The target was a DUF4258 domain-containing protein from Geminocystaceae.

Target sequence: MSGYFWTKHALSRINERSEIKELWVIDCIENPDKTKLEVDEAGDKIHYYKRIVDFDNRVLEVIVSANSTPPRIISLFFNRNLRNKL

Starting nanobody, numbered sequentially along the chain: QVQLQESGGGLVQAGGSLRLSCAASGSISDRNLWTWYRQAPGKQREWVATMAGGGNLHYASSVEGRFTLSRDNAKNTVYLQMNSLKPEDTAVYYCNLWQRGQQYWGQGTQVTVSS

Structure prediction before any mutation:
Amino acid sequence: MSGYFWTKHALSRINERSEIKELWVIDCIENPDKTKLEVDEAGDKIHYYKRIVDFDNRVLEVIVSANSTPPRIISLFFNRNLRNKL
Amino acid sequence: QVQLQESGGGLVQAGGSLRLSCAASGSISDRNLWTWYRQAPGKQREWVATMAGGGNLHYASSVEGRFTLSRDNAKNTVYLQMNSLKPEDTAVYYCNLWQRGQQYWGQGTQVTVSS
Repeated sequence: MSGYFWTKHALSRINERSEIKELWVIDCIENPDKTKLEVDEAGDKIHYYKRIVDFDNRVLEVIVSANSTPPRIISLFFNRNLRNKL
Repeated sequence: QVQLQESGGGLVQAGGSLRLSCAASGSISDRNLWTWYRQAPGKQREWVATMAGGGNLHYASSVEGRFTLSRDNAKNTVYLQMNSLKPEDTAVYYCNLWQRGQQYWGQGTQVTVSS
């Protein structure tokens, strides 16, 4: 599949959400509209945001652990709060 | 199909500066993610800094304000400018590139900061 590493949680989320295409996740990480660093004692995380034009302009949020080697996709979802604000 | 080569490491006294380079060969996308990691003796590899698309830069708290990412698109090279170096910065520094659904690693460059 892709060369990205996924946690079991992230794989479960993409399987539960059949509407999320893996190419959208890759595009979100590689060409985001916005990013945000979350500083955390358990490990820093980078949040990637991308408006998905082909899916009603919904905002996909992908969370990647920064401190794992290699970094891993740990969560993903559509962020309803950002749909009109991104 | 992509190869990464780090350079610029060496021995420097505390308070000094070094600039690391990560040069990429092969087909390089304009949509990518560059990350620096480091690994000190006896420790796990840790994140240092990330250059995401759109000029988004993020740094680990231990290096923020001292390290700066930059890029030379003509040379397909990213740089890590390291200022105010501390002995705690001693490590092998690794470059990682994510593009087109794949990731690539360099072999690392040693940075040694003496007190």

All structures and binding effects described here were computed, and none was measured.

## Step 1: Positions 33 and 98

L33M/W98V was predicted to bind more tightly than the starting nanobody. In CDR1, L33 had rested against target Y48, and the longer, more flexible methionine reached target I29 and P71 as well. In CDR3, valine retained the tryptophan's contacts with target Y4 and P71, so a large ring appeared unnecessary there.

Nearby, binder Q102 and Q103 gained hydrogen bonds to the backbone of target M1. The smaller residue at 98 may have let the loop settle against the target's N-terminus, although the two swaps were not tested separately. This variant became the parent sequence, the design on which the next swaps were made.

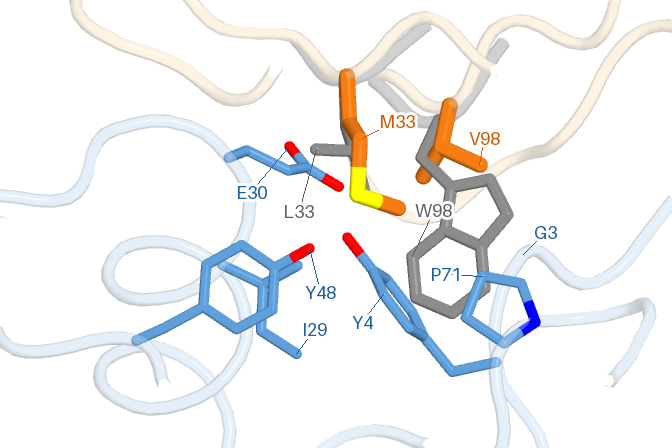
W98V and L33M near target Y4, I29, Y48 and P71, with old side chains in gray, new ones in orange and target residues in blue. Only one of the repeated predictions is pictured each time, with dashes for its possible hydrogen bonds; only those that persist from model to model count as bonds in the text.

## Step 2: Three lysines and an asparagine

M33K/G55K/H58N/Q102K was far less likely to bind, by the model, which could not place it reliably on the target. In the parent sequence, H58 of CDR2 hydrogen-bonded to target T35 and lay against target K36, L37 and I46. Asparagine can form hydrogen bonds but has no ring to cover such a surface. M33K also put a charge where methionine had met a largely nonpolar patch. Either could have contributed, as could the other lysines.

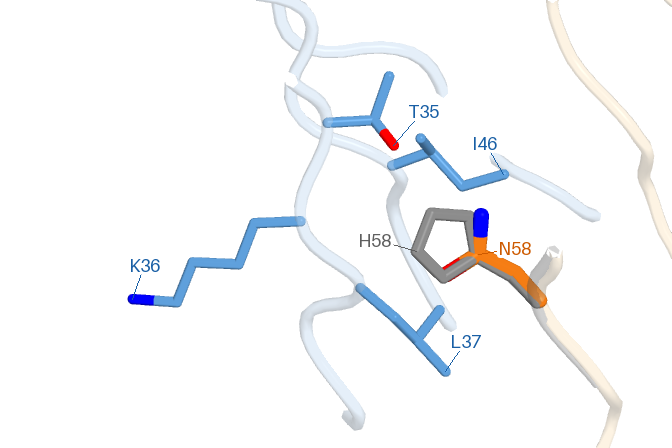
H58N beside target T35, K36, L37 and I46.

## Step 3: Positions 98 and 102

The pair V98I/Q102M was predicted to be very harmful, and no dependable binding geometry emerged. Isoleucine added just one carbon to the side chain facing target Y4 and P71, while methionine removed the amide of a residue that had hydrogen-bonded to the target M1 backbone. Crowding and a lost polar contact were both plausible causes.

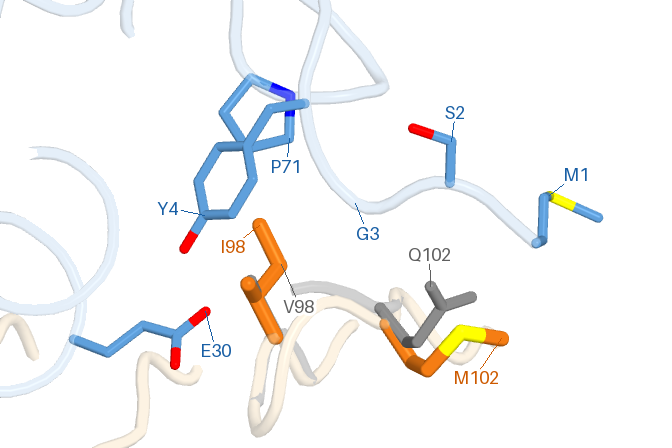
V98I and Q102M with target M1, G3, Y4 and P71.

## Step 4: Four swaps in CDR1 and CDR2

With R31P/N32Y/G53R/H58F, the nanobody was predicted to bind far more weakly. Its position was too uncertain for new contacts to be read. Proline may have distorted CDR1 next to binder N32, whose backbone had bonded to that of target E30. Arginine brought bulk where glycine had only grazed target E30 and P32. Phenylalanine preserved a ring at 58 but could not reproduce histidine's hydrogen bond to target T35.

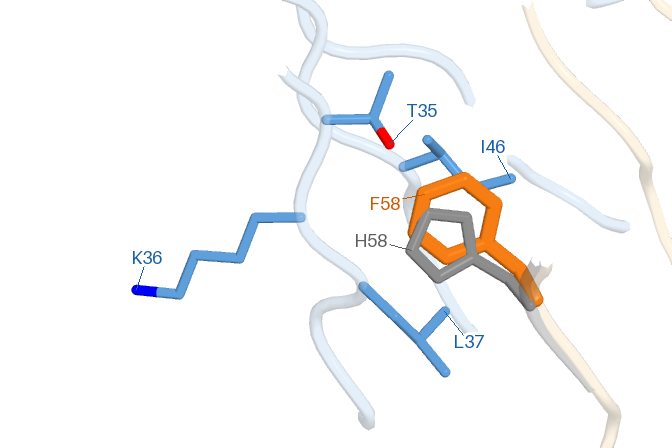
H58F against target T35, K36, L37 and I46.

## Step 5: Positions 98 and 103

V98P/Q103I made binding much less likely, by the model, and left the complex poorly defined. Binder Q103 had lain along target M1, G3 and P70 and hydrogen-bonded to the backbones of target M1 and S2. Isoleucine branches close to the main chain, and proline restricts backbone rotation, so together they may have kept CDR3 from adopting the shape those contacts required.

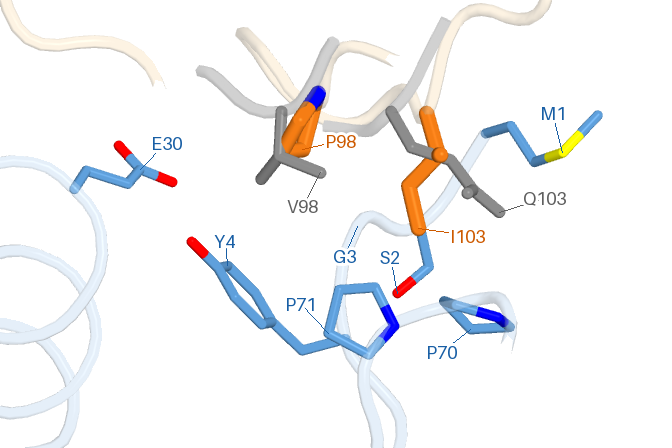
Q103I and V98P near target M1, S2, G3, Y4, P70 and P71.

## Step 6: Two amides

R31N/A52Q was predicted to be strongly harmful, with no trustworthy placement on the target. Binder R31 had leaned on target N31, and its replacement was shorter and uncharged. Binder A52 had only brushed target T35 and Y48, but a small residue with few contacts can still occupy a space too narrow for glutamine. The parent's contacts did little to explain so large a change.

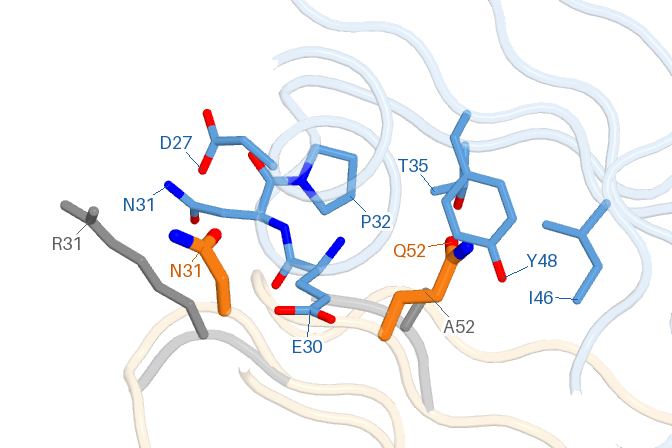
R31N and A52Q among target D27, N31, T35 and Y48.

## Step 7: Two aspartates, a glycine and an isoleucine

By the model, R31D/G53D/H58G/V98I was far less likely to bind. It found no convincing position, so the explanation rested on the parent sequence. Both aspartates entered the neighborhood of target D27 and E30, where like charges would be expected to repel. H58G also deleted the entire side chain that had covered the target strand from T35 to L37.

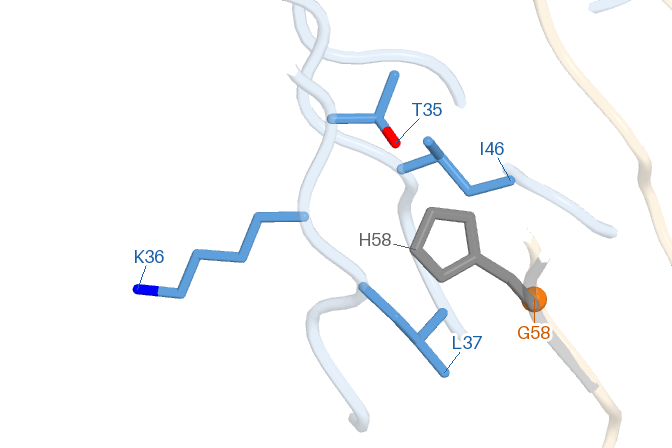
H58G facing target T35, K36, L37 and I46.

## Step 8: Positions 50 and 102

The T50E/Q102R variant was predicted to bind much more weakly. Binder T50 had touched the hydrophobic target I46, whereas glutamate found no lasting partner. Arginine at 102 lay against target P71 in place of glutamine's bond to target M1, and the nanobody as a whole docked differently. The cost of burying a carboxylate beside isoleucine may have helped displace it.

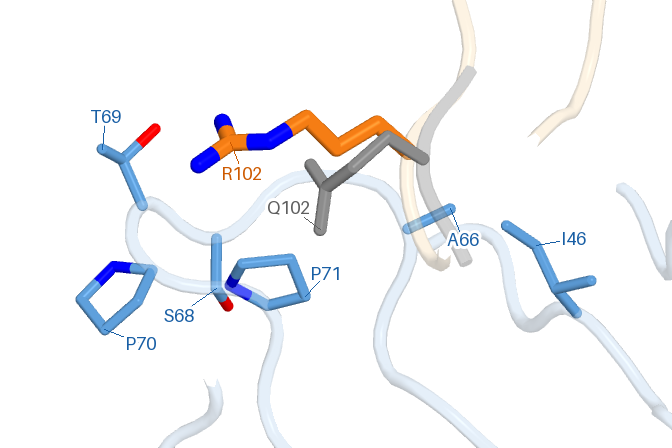
Q102R near target T69, P70 and P71.

## Step 9: Positions 31 and 103

For R31Y/Q103S, the predicted effect was severely harmful, and the binding arrangement was unresolved. Tyrosine replaced a flexible, positive side chain near acidic target residues with a neutral ring. Serine offered less reach than glutamine toward target M1, S2 and G3. The damage could not be divided between them.

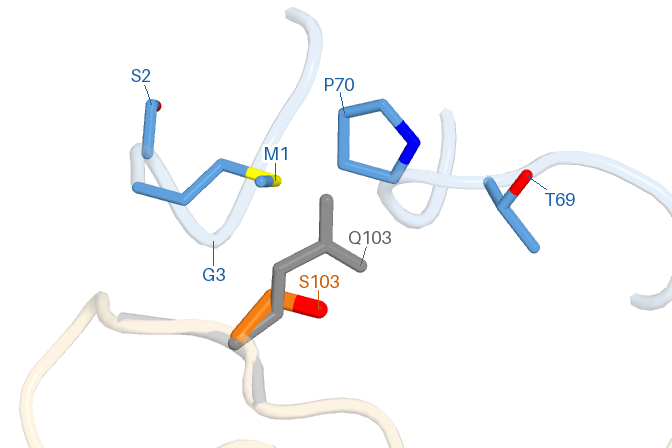
Q103S alongside target M1, S2, G3 and P70.

## Step 10: Positions 100 and 103

R100N/Q103L was predicted to bind far more weakly than the parent sequence. Binder R100 had made a backbone-mediated hydrogen bond with target E30, but asparagine held no consistent contact. The nanobody shifted, and L103 landed on target P32 and Y48, away from the N-terminus that glutamine had engaged. Those new nonpolar contacts apparently did not make up for the original CDR3 arrangement.

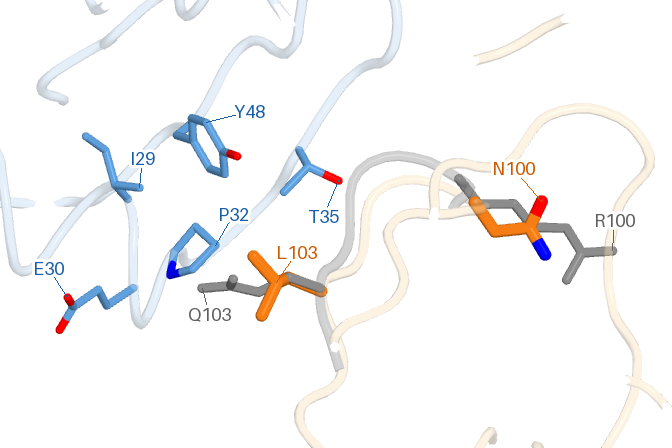
Q103L and R100N with target E30, P32 and Y48.

## Step 11: Positions 56 and 103

N56F/Q103A was more likely to bind, by the model. In CDR2, N56 had touched only target T35, while phenylalanine spread across target P32, D33, K34 and T35. An aromatic face can lie against a proline ring and the nonpolar parts of polar residues, which probably suited this stretch.

Alanine gave up glutamine's packing and its bond to target S2, yet kept the backbone-to-backbone hydrogen bond with target M1. The glutamine side chain was thus dispensable in this combination. Binder V98 also gained contact with target G3. Both swaps were carried into the new parent sequence.

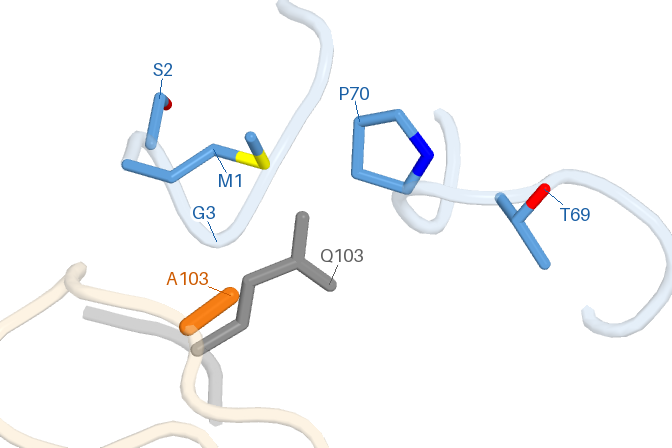
Q103A next to target M1, S2, G3 and P70.

## Step 12: Swaps in all three loops

The combination R31T/G53H/Y59E/Q102P was predicted to be very harmful and could not be docked with confidence. In the current parent sequence, R31 formed a salt bridge with target D27, which threonine could not replace. Histidine added a ring where glycine had skirted target residues I29 through P32, and proline stiffened CDR3 at a point of contact with target M1. Binder Y59 had made only glancing contact with target L37.

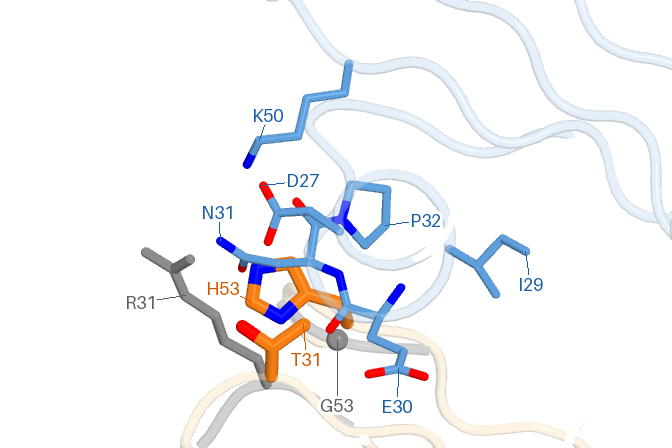
R31T and G53H near target D27, I29, E30, N31 and P32.

## Step 13: Positions 53 and 98

G53S/V98I left the nanobody far less likely to bind, by the model. Neither new residue stayed in contact with the target, whereas valine had rested on target G3 and Y4 and glycine had lain near target E30. Each swap added very little bulk, suggesting a close fit or a strict backbone requirement at one or both sites. V98I had now appeared in three unfavorable variants, though never alone.

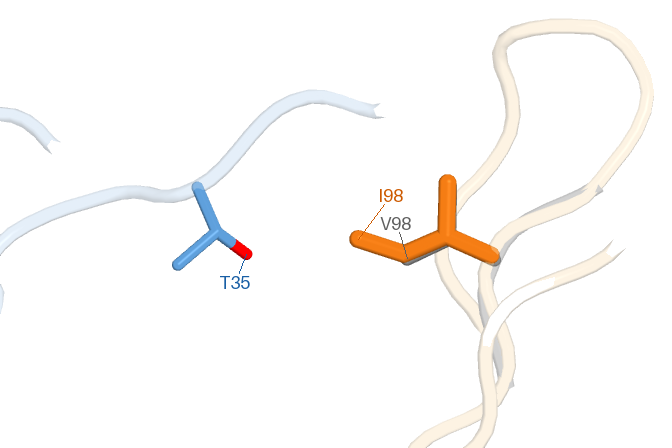
V98I shown with target T35.

## Step 14: Positions 56 and 103 revisited

Binding was predicted to be much weaker with F56I/A103P. Isoleucine still touched target K34 and T35 but missed P32 and D33, covering less than the flat phenylalanine ring had. Proline lay against target M1, S2 and G3, yet the backbone bond to M1 disappeared, consistent with proline's lack of an amide hydrogen. Binder Q102 also lost its bond to target M1, and framework Y37 lost contact with target T69.

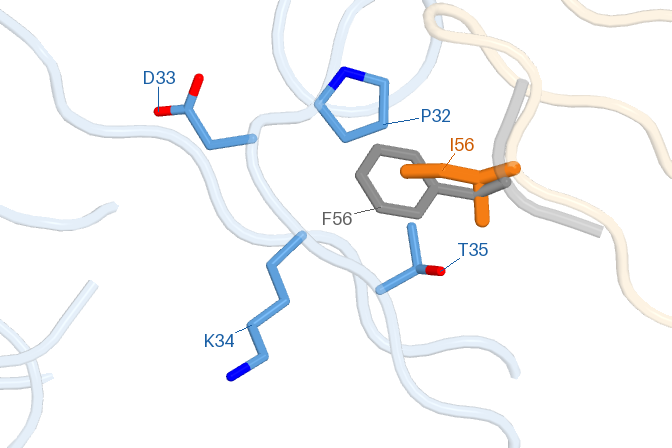
F56I over target P32, D33, K34 and T35.

## Step 15: Positions 29, 31, 33 and 50

S29F/R31K/M33L/T50S was predicted to be helpful. Lysine preserved arginine's salt bridge with target D27 and its contact with target N31, and also lay against target E30. The restored leucine at 33 only skimmed the patch where methionine had pressed on target I29, and serine likewise eased away from target I46. Position 29 of the binder had no sustained target contact before or after.

The other gains arose at unchanged residues. Binder W47 packed against target I46, binder A52 met target P32, and binder G53 formed a backbone-to-backbone hydrogen bond with target E30, although binder Y37 lost target T69. Trimming positions 33 and 50 may have let CDR2 sit closer, but no swap could be credited individually. All four entered the parent sequence.

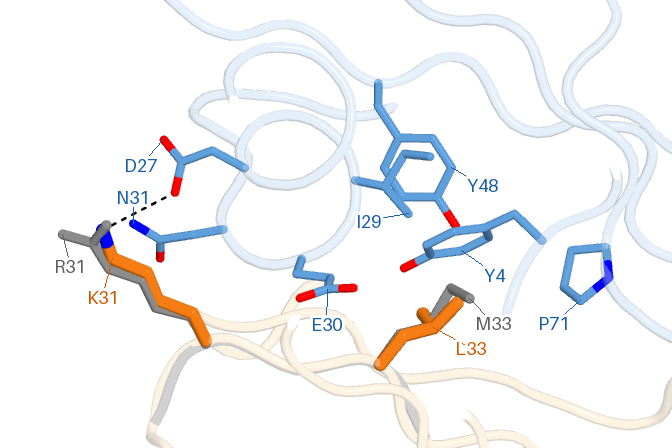
R31K and M33L near target Y4, D27, I29, E30, N31 and Y48.

## Step 16: Position 56 and CDR3

F56Y/V98P/R100Q/G101T was predicted to bind far more weakly. Tyrosine kept all of phenylalanine's packing and added a hydrogen bond to the target D33 backbone, so the trouble more probably lay in CDR3. There, P98 touched target P71 instead of G3 and Y4. Binder Q100 and T101 merely grazed target G3, and the earlier bonds from these positions to target E30 and G3 were gone.

Binder N32, W47 and Q102 also lost hydrogen bonds. New contacts from framework Y37 to target S68 and T69 apparently could not compensate.

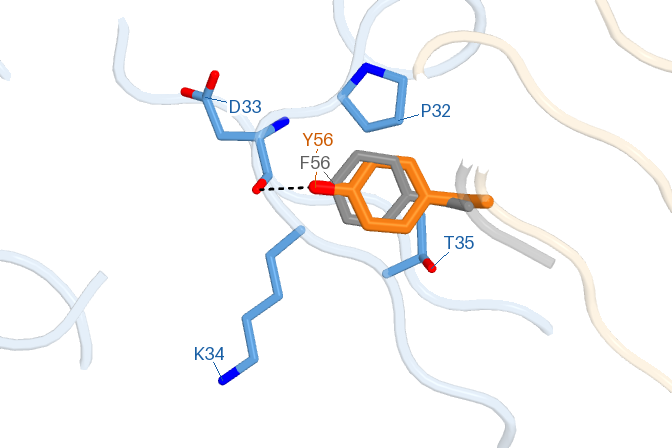
F56Y over target P32, D33, K34 and T35.

## Step 17: Positions 54 and 103

G54A/A103L was less likely to bind, by the model. Binder G54 had brushed target N31, and alanine made no regular contact. Leucine at 103 reached target G3 and P70 but lacked the backbone bond to target M1, while binder V98 lost target G3. Framework Y37 again gained target S68 and T69. As in step 14, extra packing at 103 seemed a poor exchange for backbone pairing.

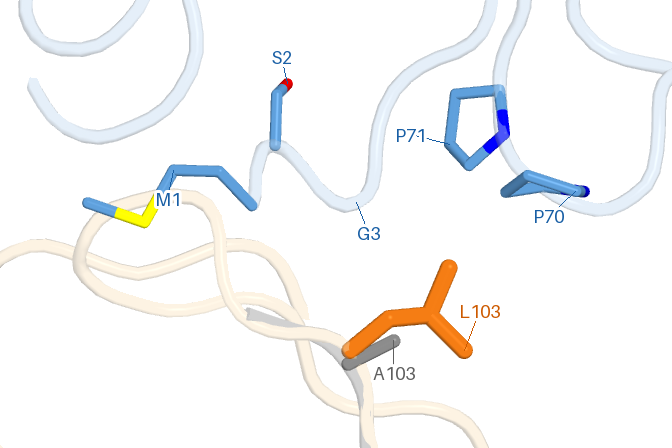
A103L beside target M1, G3 and P70.

## Step 18: CDR1 and position 59

The swaps K31H/N32L/L33E/Y59R were predicted to be highly harmful, and the model offered no reliable complex. Histidine, mostly neutral at physiological pH, was a doubtful substitute for lysine opposite target D27. Glutamate at 33 brought negative charge toward target E30 and the nonpolar I29. N32L altered a residue whose backbone had paired with target E30, while Y59R changed a peripheral one.

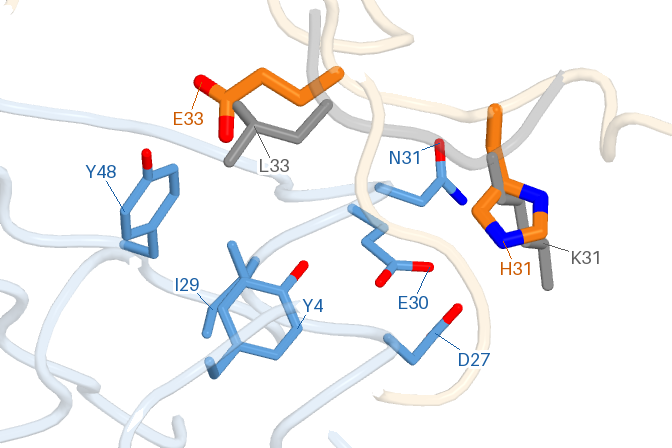
L33E and K31H among target D27, I29, E30, N31 and Y48.

## What the predictions favored

The best design came from step 15 and was predicted to bind far more tightly than the starting nanobody, with a confidently modelled interface. It carried S29F/R31K/T50S/N56F/W98V/Q103A, position 33 having returned to leucine.

Final sequence: QVQLQESGGGLVQAGGSLRLSCAASGSIFDKNLWTWYRQAPGKQREWVASMAGGGFLHYASSVEGRFTLSRDNAKNTVYLQMNSLKPEDTAVYYCNLVQRGQAYWGQGTQVTVSS

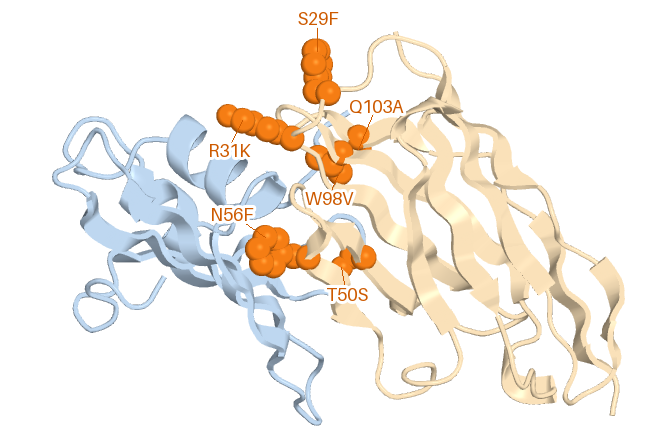
The whole final complex, with the target in pale blue, the binder in pale orange and side chains that differ from the start as orange spheres.

Because swaps always came in groups, the preferences at individual positions remained inferences. The predictions favored broad, ring-shaped side chains along the target's strands: framework W47 against target L37, D44, I46, A66 and N67, binder H58 with its hydrogen bond to target T35, and binder F56 across target P32 to T35. Framework W105 added contact with target T69. Opposite target D27, they favored lysine or arginine at binder position 31.

Elsewhere they favored compact residues and backbone hydrogen bonds. Binder N32, G53, R100 and G101 converged on target E30, with the small A52 against target P32. Binder G101, Q102 and A103 held the target's N-terminal M1 and G3, supported by valine at 98 against target G3 and Y4.

The changes to avoid, by the same predictions, were charges at binder position 33, acidic residues facing target D27, E30 or I46, any side chain at binder 53, replacement of binder H58, isoleucine at 98, and prolines or added bulk that disturbed the pairing of CDR3 with the target's N-terminus.